The target was a bacterial YheU family protein.

Target sequence: MDPRDRFIEVPQTMLPADTRRALLEAFVTRQGYDTTDVGEGMAGWVAELEGQLSRGKLLIVHDIGTESTEVMTLEQWQSFGRQLADDEEEGD

Starting nanobody (the binder; both chains numbered sequentially): DVQLQESGGGLVQAGGSLRLSCAASGSGISSYVMGWWRQAPGKEREFVARIDLDGKIVLADSVKGRFTISIDSAENTLALQMNRLKPEDTAVYYCFAFNYEEYWGQGTQVTVSS

Predicted starting complex, target first:
């Protein structure tokens, strides 16, 4: 069983552009990216992340159980699945 | 907005079958991730099955081989065929739709007697 089955991968085209931007901005803030860069700032990071979404390096996932939509890297998503599988017998 | 109404629940003996339907109105269902969750008394809501936008079907391990999920585009309905039912399948079954917001039906009771 893949415990990630309860999550929905959200294609970026499903979201209105303003909603997608807000999710990406929240991700930038959560990651602690430096947005004081004179050349690009928040807009520069958002544009880079939109590119990563198109290349599959970044995912938008929705957790039905918490009614939350989150952005995570493909590596974070794969690591999350491995940890859940590894922990299934631990009981913690 | 889409409105969802489940039907087809009821009482069935273990080993039996039921077919749940979820009628959608207000919007066509082809642009939604459609699926089923269930909740037994005293338990958290549990994922059962879904059809993603690309048509990929995902089933919980506990129902694989027994349940089948499908969409009837002509009727604008989602169905869950439940075979070889077990008492642990007893729950309220909820239809859901997702397209940047969650939409839920009111639920239909399925009771499987031993």
């Amino acid at each position: 069983m893949d415990p990630r089955d309860r999550f929905i991968e959200v294609p970026q085209t499903m979201l209105p552009a303003d909603t997608r931007r807000a999710l990406l901005e929240a991700f930038v803030t959560r990651q602690g990216y430096d947005t004081t860069d004179v050349g690009e700032g928040m807009a520069g990071w958002v544009a880079e992340l939109e590119g990563q979404l198109s290349r599959g390096k970044l995912l938008i996932v929705h957790d039905i159980g918490t009614e939350s939509t989150e952005v995570m890297t493909l590596e974070q998503w794969q690591s999350f699945g491995r940890q859940l599988a590894d922990d299934e017998e631990e009981g913690d | 907005d889409v409105q969802l109404q489940e039907s087809g629940g009821g009482l069935v003996q273990a080993g039996g079958s039921l077919r749940l339907s979820c009628a959608a109105s207000g919007s066509g269902i082809s642009s939604y991730v459609m699926g089923w969750w269930r909740q037994a008394p005293g338990k958290e809501r549990e994922f059962v099955a879904r059809i993603d936008l690309d048509g990929k079907i995902v089933l919980a391990d506990s129902v694989k081989g027994r349940f089948t999920i499908s969409i009837d585009s002509a009727e604008n309905t989602l169905a869950l065929q439940m075979n070889r039912l077990k008492p642990e399948d007893t729950a309220v079954y909820y239809c859901f739709a997702f397209n940047y917001e969650e939409y839920w039906g009111q639920g239909t009771q399925v009771t499987v007697s031993s």

All structures and binding effects described here were computed, and none was measured.

## Variant 1: p.Asp52Tyr/p.Phe98Leu

In the starting binder, Asp52 in CDR2 only grazed target Ile8, while Phe98 in CDR3 lay against target Ile8, Val10, Met14 and His62. The double replacement was predicted to stabilize the complex and became the template, the design on which further variants were built.

Tyr52 hydrogen-bonded to the backbone of target Glu9 and rested on Pro11. Leu98 kept Ile8, Val10 and His62, and as the pose shifted, binder Val33 moved from target Ile8 to Met14. Binder Arg50 lost its hydrogen bond to the target's Asp5 backbone. Tyrosine's longer reach and leucine's smaller hydrophobic side chain may both have helped.

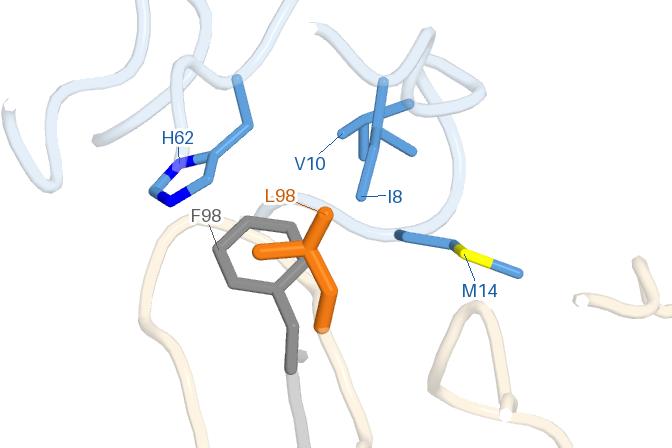
Close-up of p.Phe98Leu with target Ile8, Val10, Met14 and His62, showing the old side chain in gray, the new one in orange and target residues in blue. Only one of the repeated predictions is pictured each time, with dashes for its possible hydrogen bonds; the text goes by what most predictions agree on, which may be fewer bonds.

## Variant 2: p.Leu53Pro/p.Tyr100Ile

The template's Leu53 in CDR2 had no consistent partner. Its Tyr100 in CDR3 touched target Leu15, Pro16, Thr19 and Thr69, with a backbone hydrogen bond to Thr69. The modelled interface improved, and both replacements were carried forward.

Pro53 met target Met14. Ile100 kept all of the tyrosine's contacts except Pro16, although binder Tyr52 lost its hydrogen bond and binder Asn99 drew back from Met14. Proline may have steadied CDR2, and isoleucine may have fitted this partly hydrophobic patch more compactly, but their effects could not be separated.

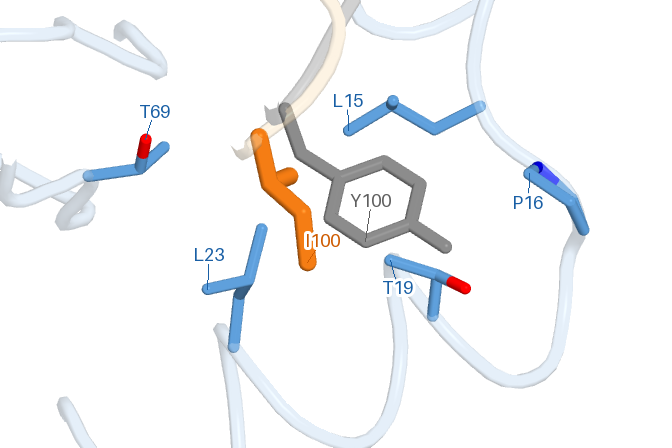
Close-up of p.Tyr100Ile with target Leu15, Pro16, Thr19, Leu23 and Thr69.

## Variant 3: p.Ser31Val/p.Tyr52Ser

Binder Ser31 in CDR1 brushed target Met14, and binder Tyr52 lay on target Pro11. This variant was predicted to bind far worse than the template and was dropped.

Val31 came no closer to useful contact with Met14, and Ser52 scarcely reached Pro11. Aromatic rings stack well on proline, so removing the ring was the likelier cause.

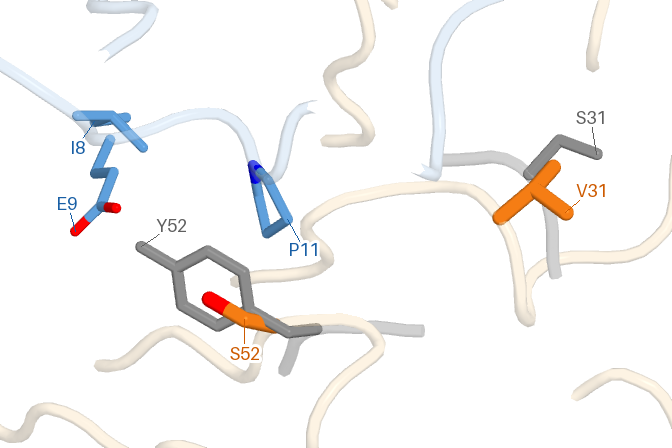
Close-up of p.Tyr52Ser and p.Ser31Val with target Ile8, Glu9 and Pro11.

## Variant 4: p.Leu98Lys/p.Ile100Leu

Both sites were in CDR3, where Leu98 sat against target Ile8, Val10 and His62, and Ile100 against target Leu15, Thr19 and Thr69. The pair was expected to reduce affinity sharply, so the template stayed.

The variant could not be placed reliably on the target, leaving no contacts to inspect. Burying a lysine charge beside isoleucine and valine would probably be costly, although the altered branching at position 100 may also have mattered.

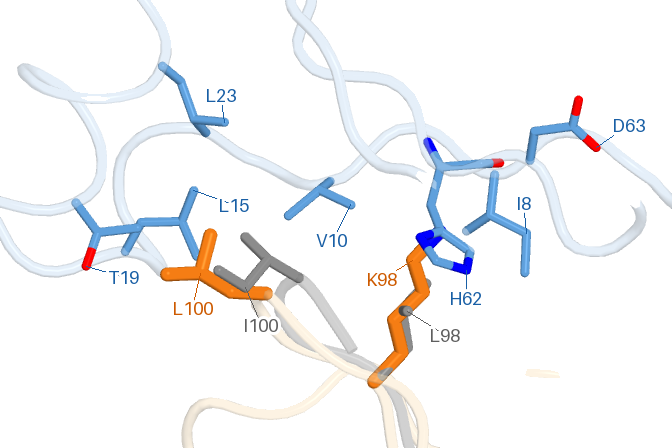
Close-up of p.Ile100Leu and p.Leu98Lys, overlaid on the template's pose, with target Ile8, Val10, Leu15, Thr19, Leu23 and His62.

## Variant 5: p.Ile100Tyr/p.Glu102Lys

Binder Ile100, beside target Leu15, Thr19 and Thr69, reverted to tyrosine. Binder Glu102, also in CDR3, had hydrogen-bonded to target His62 and touched Ile64 and the like-charged Glu67. Strong destabilization of the complex was predicted, and neither replacement was kept.

No dependable binding mode emerged. Tyrosine had been accommodated at position 100 earlier, which cast more suspicion on the lysine. Any attraction to target Glu67 may have been outweighed by a poor fit beside His62.

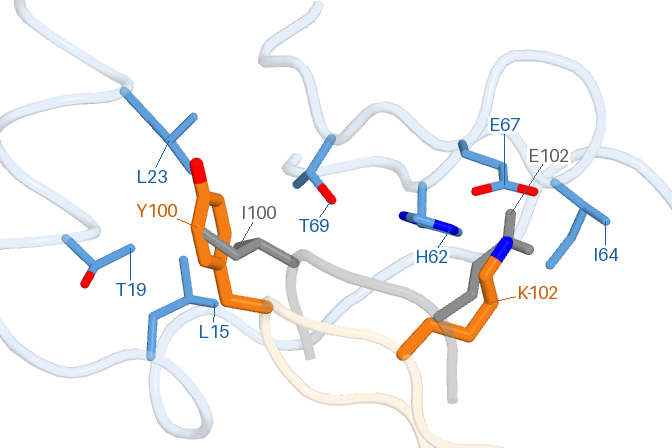
Close-up of p.Ile100Tyr and p.Glu102Lys with target Leu15, Thr19, Leu23, His62, Ile64, Glu67 and Thr69.

## Variant 6: p.Ile100Arg/p.Glu102Lys

Lysine again replaced binder Glu102 next to target His62 and Glu67, while arginine replaced binder Ile100 next to target Leu15, Thr19 and Thr69. The modelled interface deteriorated severely, and the variant was discarded.

Its position on the target was uncertain. Two long cationic side chains probably suited this surface poorly despite the target's net negative charge, but the lysine was never tested alone.

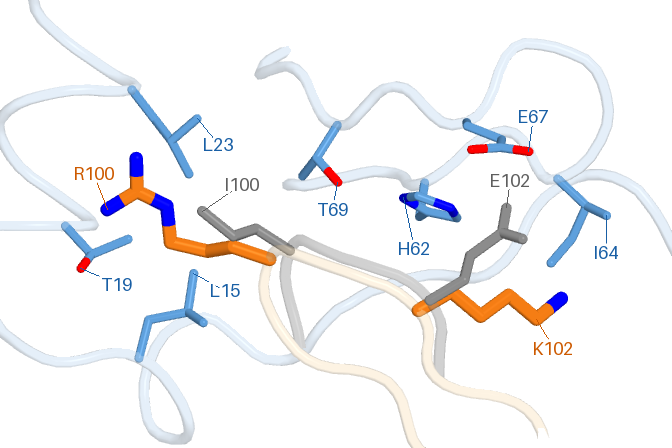
Close-up of p.Glu102Lys and p.Ile100Arg, overlaid on the template's pose, with target Leu15, Thr19, Leu23, His62, Ile64, Glu67 and Thr69.

## Variant 7: p.Tyr32Val/p.Glu102Tyr

Binder Tyr32 in CDR1 made only glancing contact with target Met14, whereas binder Glu102 touched target His62, Ile64 and Glu67. Much weaker binding was predicted, and the template was retained.

Again no trustworthy arrangement was found. A ring at position 102 may have crowded His62, or Tyr32 may have been supporting the binder's own loops.

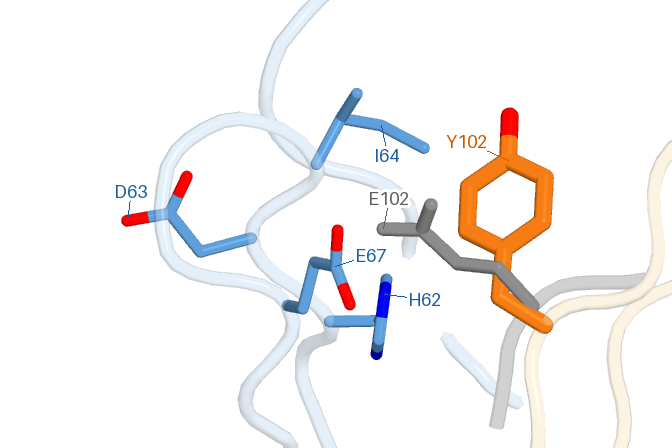
Close-up of p.Glu102Tyr, overlaid on the template's pose, with target His62, Asp63, Ile64 and Glu67.

## Variant 8: p.Phe96Tyr/p.Ile100Val

Binder Phe96, at the base of CDR3, bridged target Ile8 and Ile64. Binder Ile100 lay against target Leu15, Thr19 and Thr69. These conservative replacements were predicted to destabilize the complex greatly and were not adopted.

Val100 kept the isoleucine's partners and backbone hydrogen bond. Tyr96, however, lost Ile64, and binder Leu98 lost target Val10. The added hydroxyl may have been unwelcome between two isoleucines, disturbing the neighboring packing.

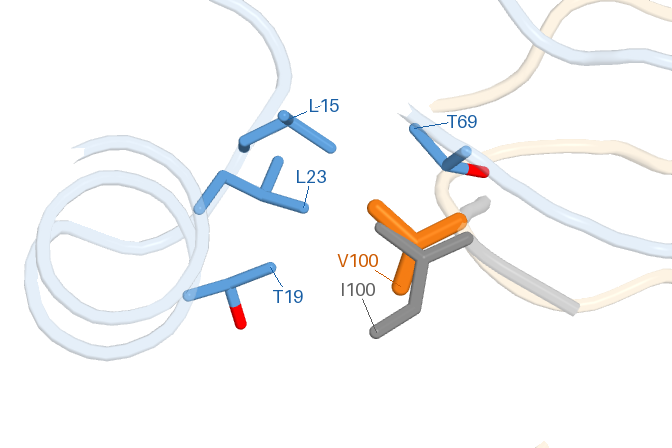
Close-up of p.Ile100Val with target Leu15, Thr19, Leu23 and Thr69.

## Variant 9: p.Arg50Met/p.Ile100Thr

Arg50 in the binder's CDR2 leaned on target Ile8, and binder Ile100 on target Leu15, Thr19 and Thr69. A large loss of affinity was expected from this pair, which was set aside.

The complex was too uncertain for contacts to explain the result. Threonine would offer Leu15 less nonpolar surface, and methionine might not reproduce the arginine's fit.

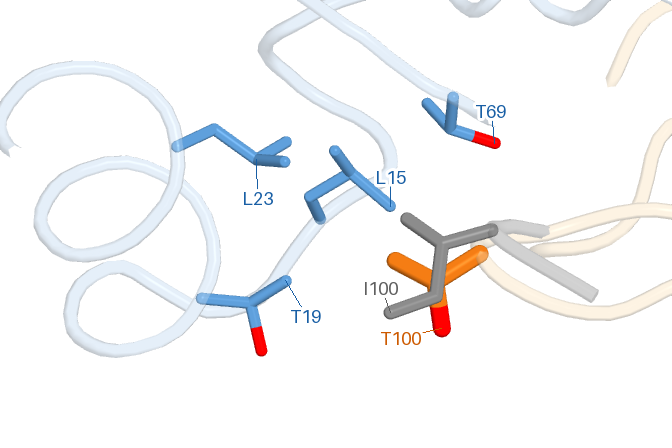
Close-up of p.Ile100Thr, overlaid on the template's pose, with target Leu15, Thr19, Leu23 and Thr69.

## Variant 10: p.Val33Ile/p.Glu102Ser

Binder Val33 in CDR1 touched target Met14. Binder Glu102 hydrogen-bonded to target His62 and lay close to Ile64 and Glu67. The variant was predicted to bind better and became the new template.

Ile33 stayed on Met14, while Ser102 kept the hydrogen bond to His62 without placing a negative charge near Glu67. In the binder's framework, Glu44 gained contact with target Met1 and Trp104 with target Ile64. Relief of repulsion by a small, neutral side chain was a plausible reason, though the extra carbon at position 33 may have contributed.

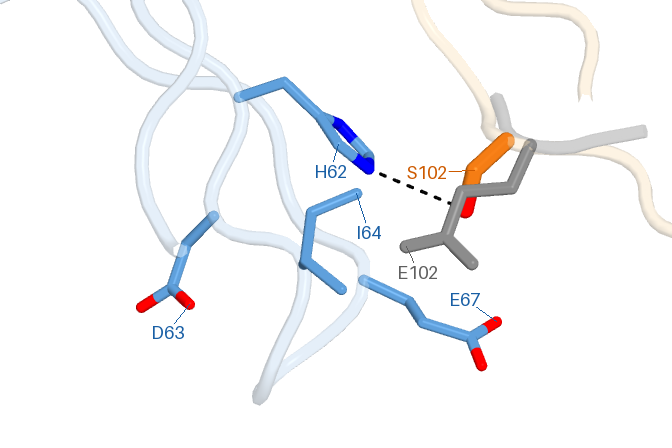
Close-up of p.Glu102Ser with target His62, Asp63, Ile64 and Glu67.

## Variant 11: p.Pro53Leu/p.Leu98Ile

Binder Pro53 rested on target Met14, and binder Leu98 on target Ile8, Val10 and His62. With these replacements the modelled interface deteriorated markedly, so the template stood.

Leu53 still reached Met14, but Ile98 traded Val10 for Ile64. Binder Phe96 lost target Ile64, binder Tyr52 lost target Pro11, and binder Glu44 lost its packing against target Met1. Branching nearer the backbone at position 98, or a looser CDR2, may have unsettled the fit.

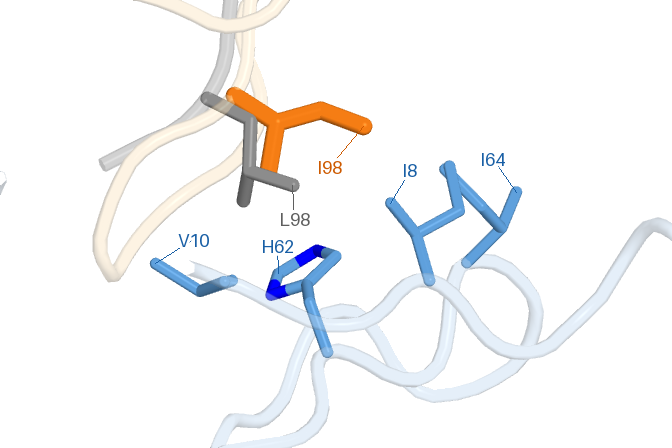
Close-up of p.Leu98Ile with target Ile8, Val10, His62 and Ile64.

## Variant 12: p.Phe96Arg/p.Ser102Asp

The template's Phe96 spanned target Ile8 and Ile64, and its Ser102 hydrogen-bonded to target His62. Affinity was expected to fall steeply, and the variant was rejected.

No credible docking was obtained. Either charge could have been responsible, since arginine would face two hydrophobic residues and aspartate would return a negative charge to the vicinity of target Glu67.

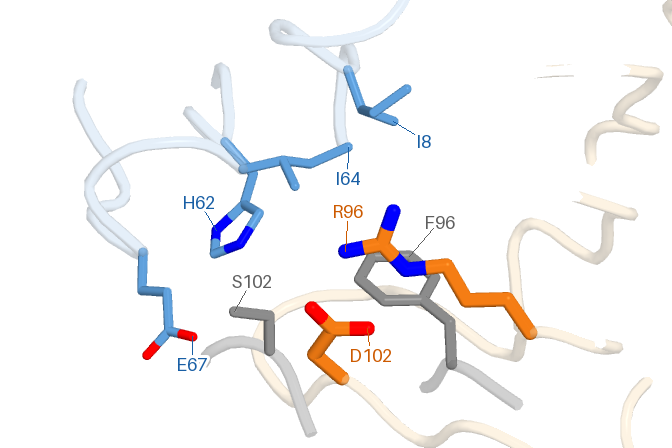
Close-up of p.Phe96Arg and p.Ser102Asp with target Ile8, His62, Ile64 and Glu67.

## Variant 13: p.Arg50Met/p.Leu98Ser

Binder Arg50 and Leu98 both touched target Ile8, and the leucine also met Val10 and His62. Replacing them was predicted to destabilize the complex substantially, and the template was unchanged.

Met50 only skimmed target Arg4 and Ile8, and Ser98 only skimmed Ile8, Met14 and His62. The pose shifted, bringing binder Trp37 onto target Ile8 and pulling both it and binder Glu44 off target Met1. The shorter side chains probably left the surface around Ile8 underfilled.

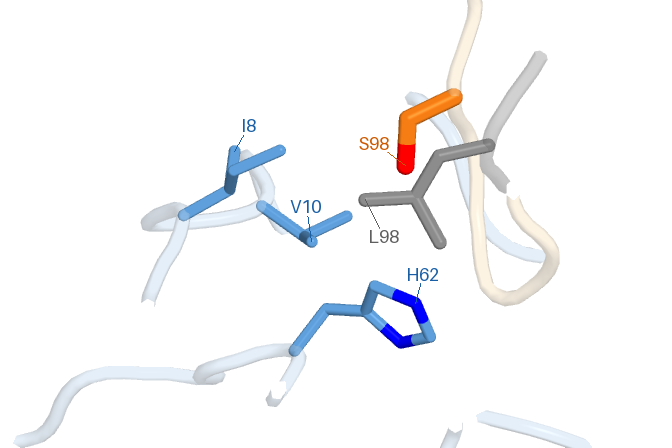
Close-up of p.Leu98Ser with target Ile8, Val10 and His62.

## Variant 14: p.Tyr52Arg/p.Asn99Leu

Binder Tyr52 covered target Pro11, while Asn99 in CDR3 lightly touched target Val10, Met14 and Leu15. The variant was predicted to bind much worse and was not pursued.

Arg52 kept Pro11, and Leu99 settled against Met14 and Leu15. Binder Ile100 gained target Leu15 and a backbone hydrogen bond to His62 but lost Leu23, and binder Glu44 lost its packing against target Met1. These contacts did not explain so large a decline, though arginine may have been a poor substitute for the ring.

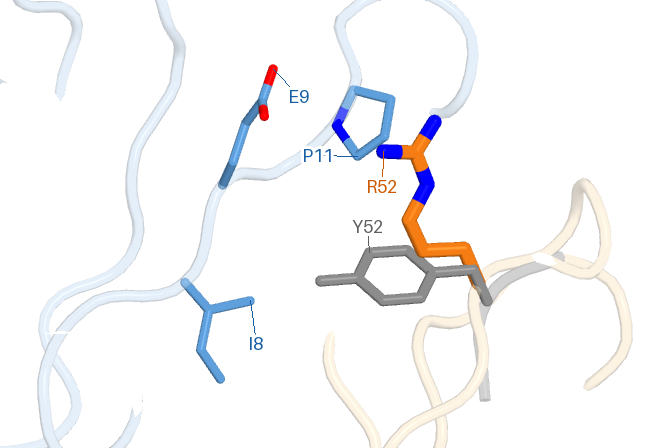
Close-up of p.Tyr52Arg with target Ile8, Glu9 and Pro11.

## Variant 15: p.Ile33Val/p.Leu98Gln

Binder Ile33, on target Met14, reverted to valine, and glutamine replaced binder Leu98 among target Ile8, Val10 and His62. The pair was expected to reduce affinity greatly and was left out.

The binder had no well-defined placement. Because valine had served at position 33 in earlier templates, the polar amide at the largely hydrophobic position 98 was the stronger suspect.

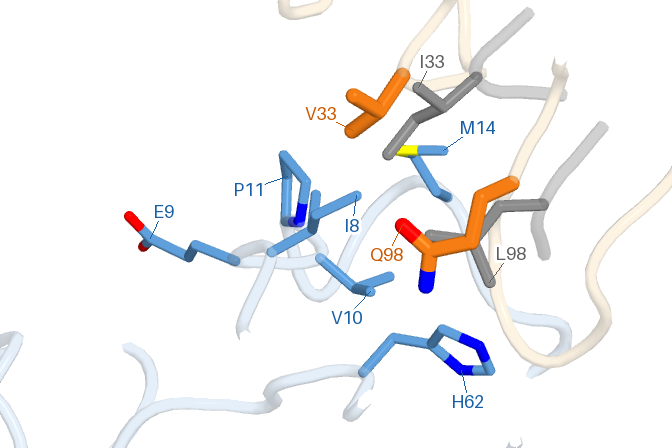
Close-up of p.Leu98Gln and p.Ile33Val with target Ile8, Glu9, Val10, Pro11, Met14 and His62.

## Variant 16: p.Pro53Leu/p.Leu98Phe

Two starting residues were restored, in place of binder Pro53 on target Met14 and binder Leu98 on target Ile8, Val10 and His62. The modelled interface deteriorated considerably, and the template was kept.

Leu53 held Met14, but Phe98 lost Ile8. Binder Tyr52 regained its hydrogen bond to the target's Glu9 backbone, while binder Trp37 and Glu44 left target Met1. The larger ring may have fitted this pose poorly, although the loss of proline, shared with variant 11, could also account for the result.

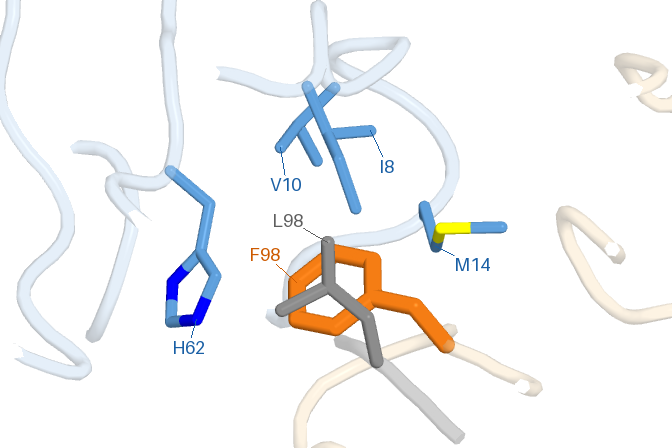
Close-up of p.Leu98Phe with target Ile8, Val10, Met14 and His62.

## Final design and the target's preferences

The best design was variant 10, carrying p.Val33Ile/p.Asp52Tyr/p.Leu53Pro/p.Phe98Leu/p.Tyr100Ile/p.Glu102Ser. It was predicted to bind far better than the starting nanobody, with moderate confidence in the modelled interface.

Final sequence: DVQLQESGGGLVQAGGSLRLSCAASGSGISSYIMGWWRQAPGKEREFVARIYPDGKIVLADSVKGRFTISIDSAENTLALQMNRLKPEDTAVYYCFALNIESYWGQGTQVTVSS

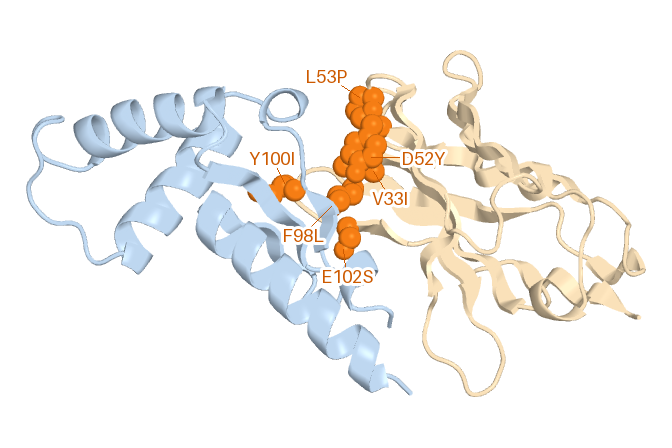
The whole final complex, with the target in pale blue, the binder in pale orange and side chains that differ from the start as orange spheres.

Since replacements always came in pairs, preferences at single positions remained inferences. The predictions favored nonpolar CDR3 side chains of the right shape: Phe96 across target Ile8 and Ile64, Leu98 against target Ile8, Val10 and His62, and Ile100 against target Thr19, Leu23 and Thr69, with its backbone bonded to Thr69. At binder position 102 they favored a small, neutral serine that could hydrogen-bond to target His62.

In the other loops, the favored binder had an aromatic Tyr52 on target Pro11, hydrophobic Ile33 and Pro53 on target Met14, and a long Arg50 along target Ile8. Its framework completed the interface, with Trp37, Glu44 and Phe47 around target Met1 and Asp5, and Trp37 and Trp104 on target Ile64.

The predictions disfavored variants with polar or charged side chains at binder positions 96, 98 and 100, with lysine, tyrosine or aspartate at 102, or lacking Arg50, Tyr52 or Pro53 once these were in place. Even hydrophobic swaps at position 98 accompanied large predicted losses, suggesting that this target rewards shape as well as nonpolar character.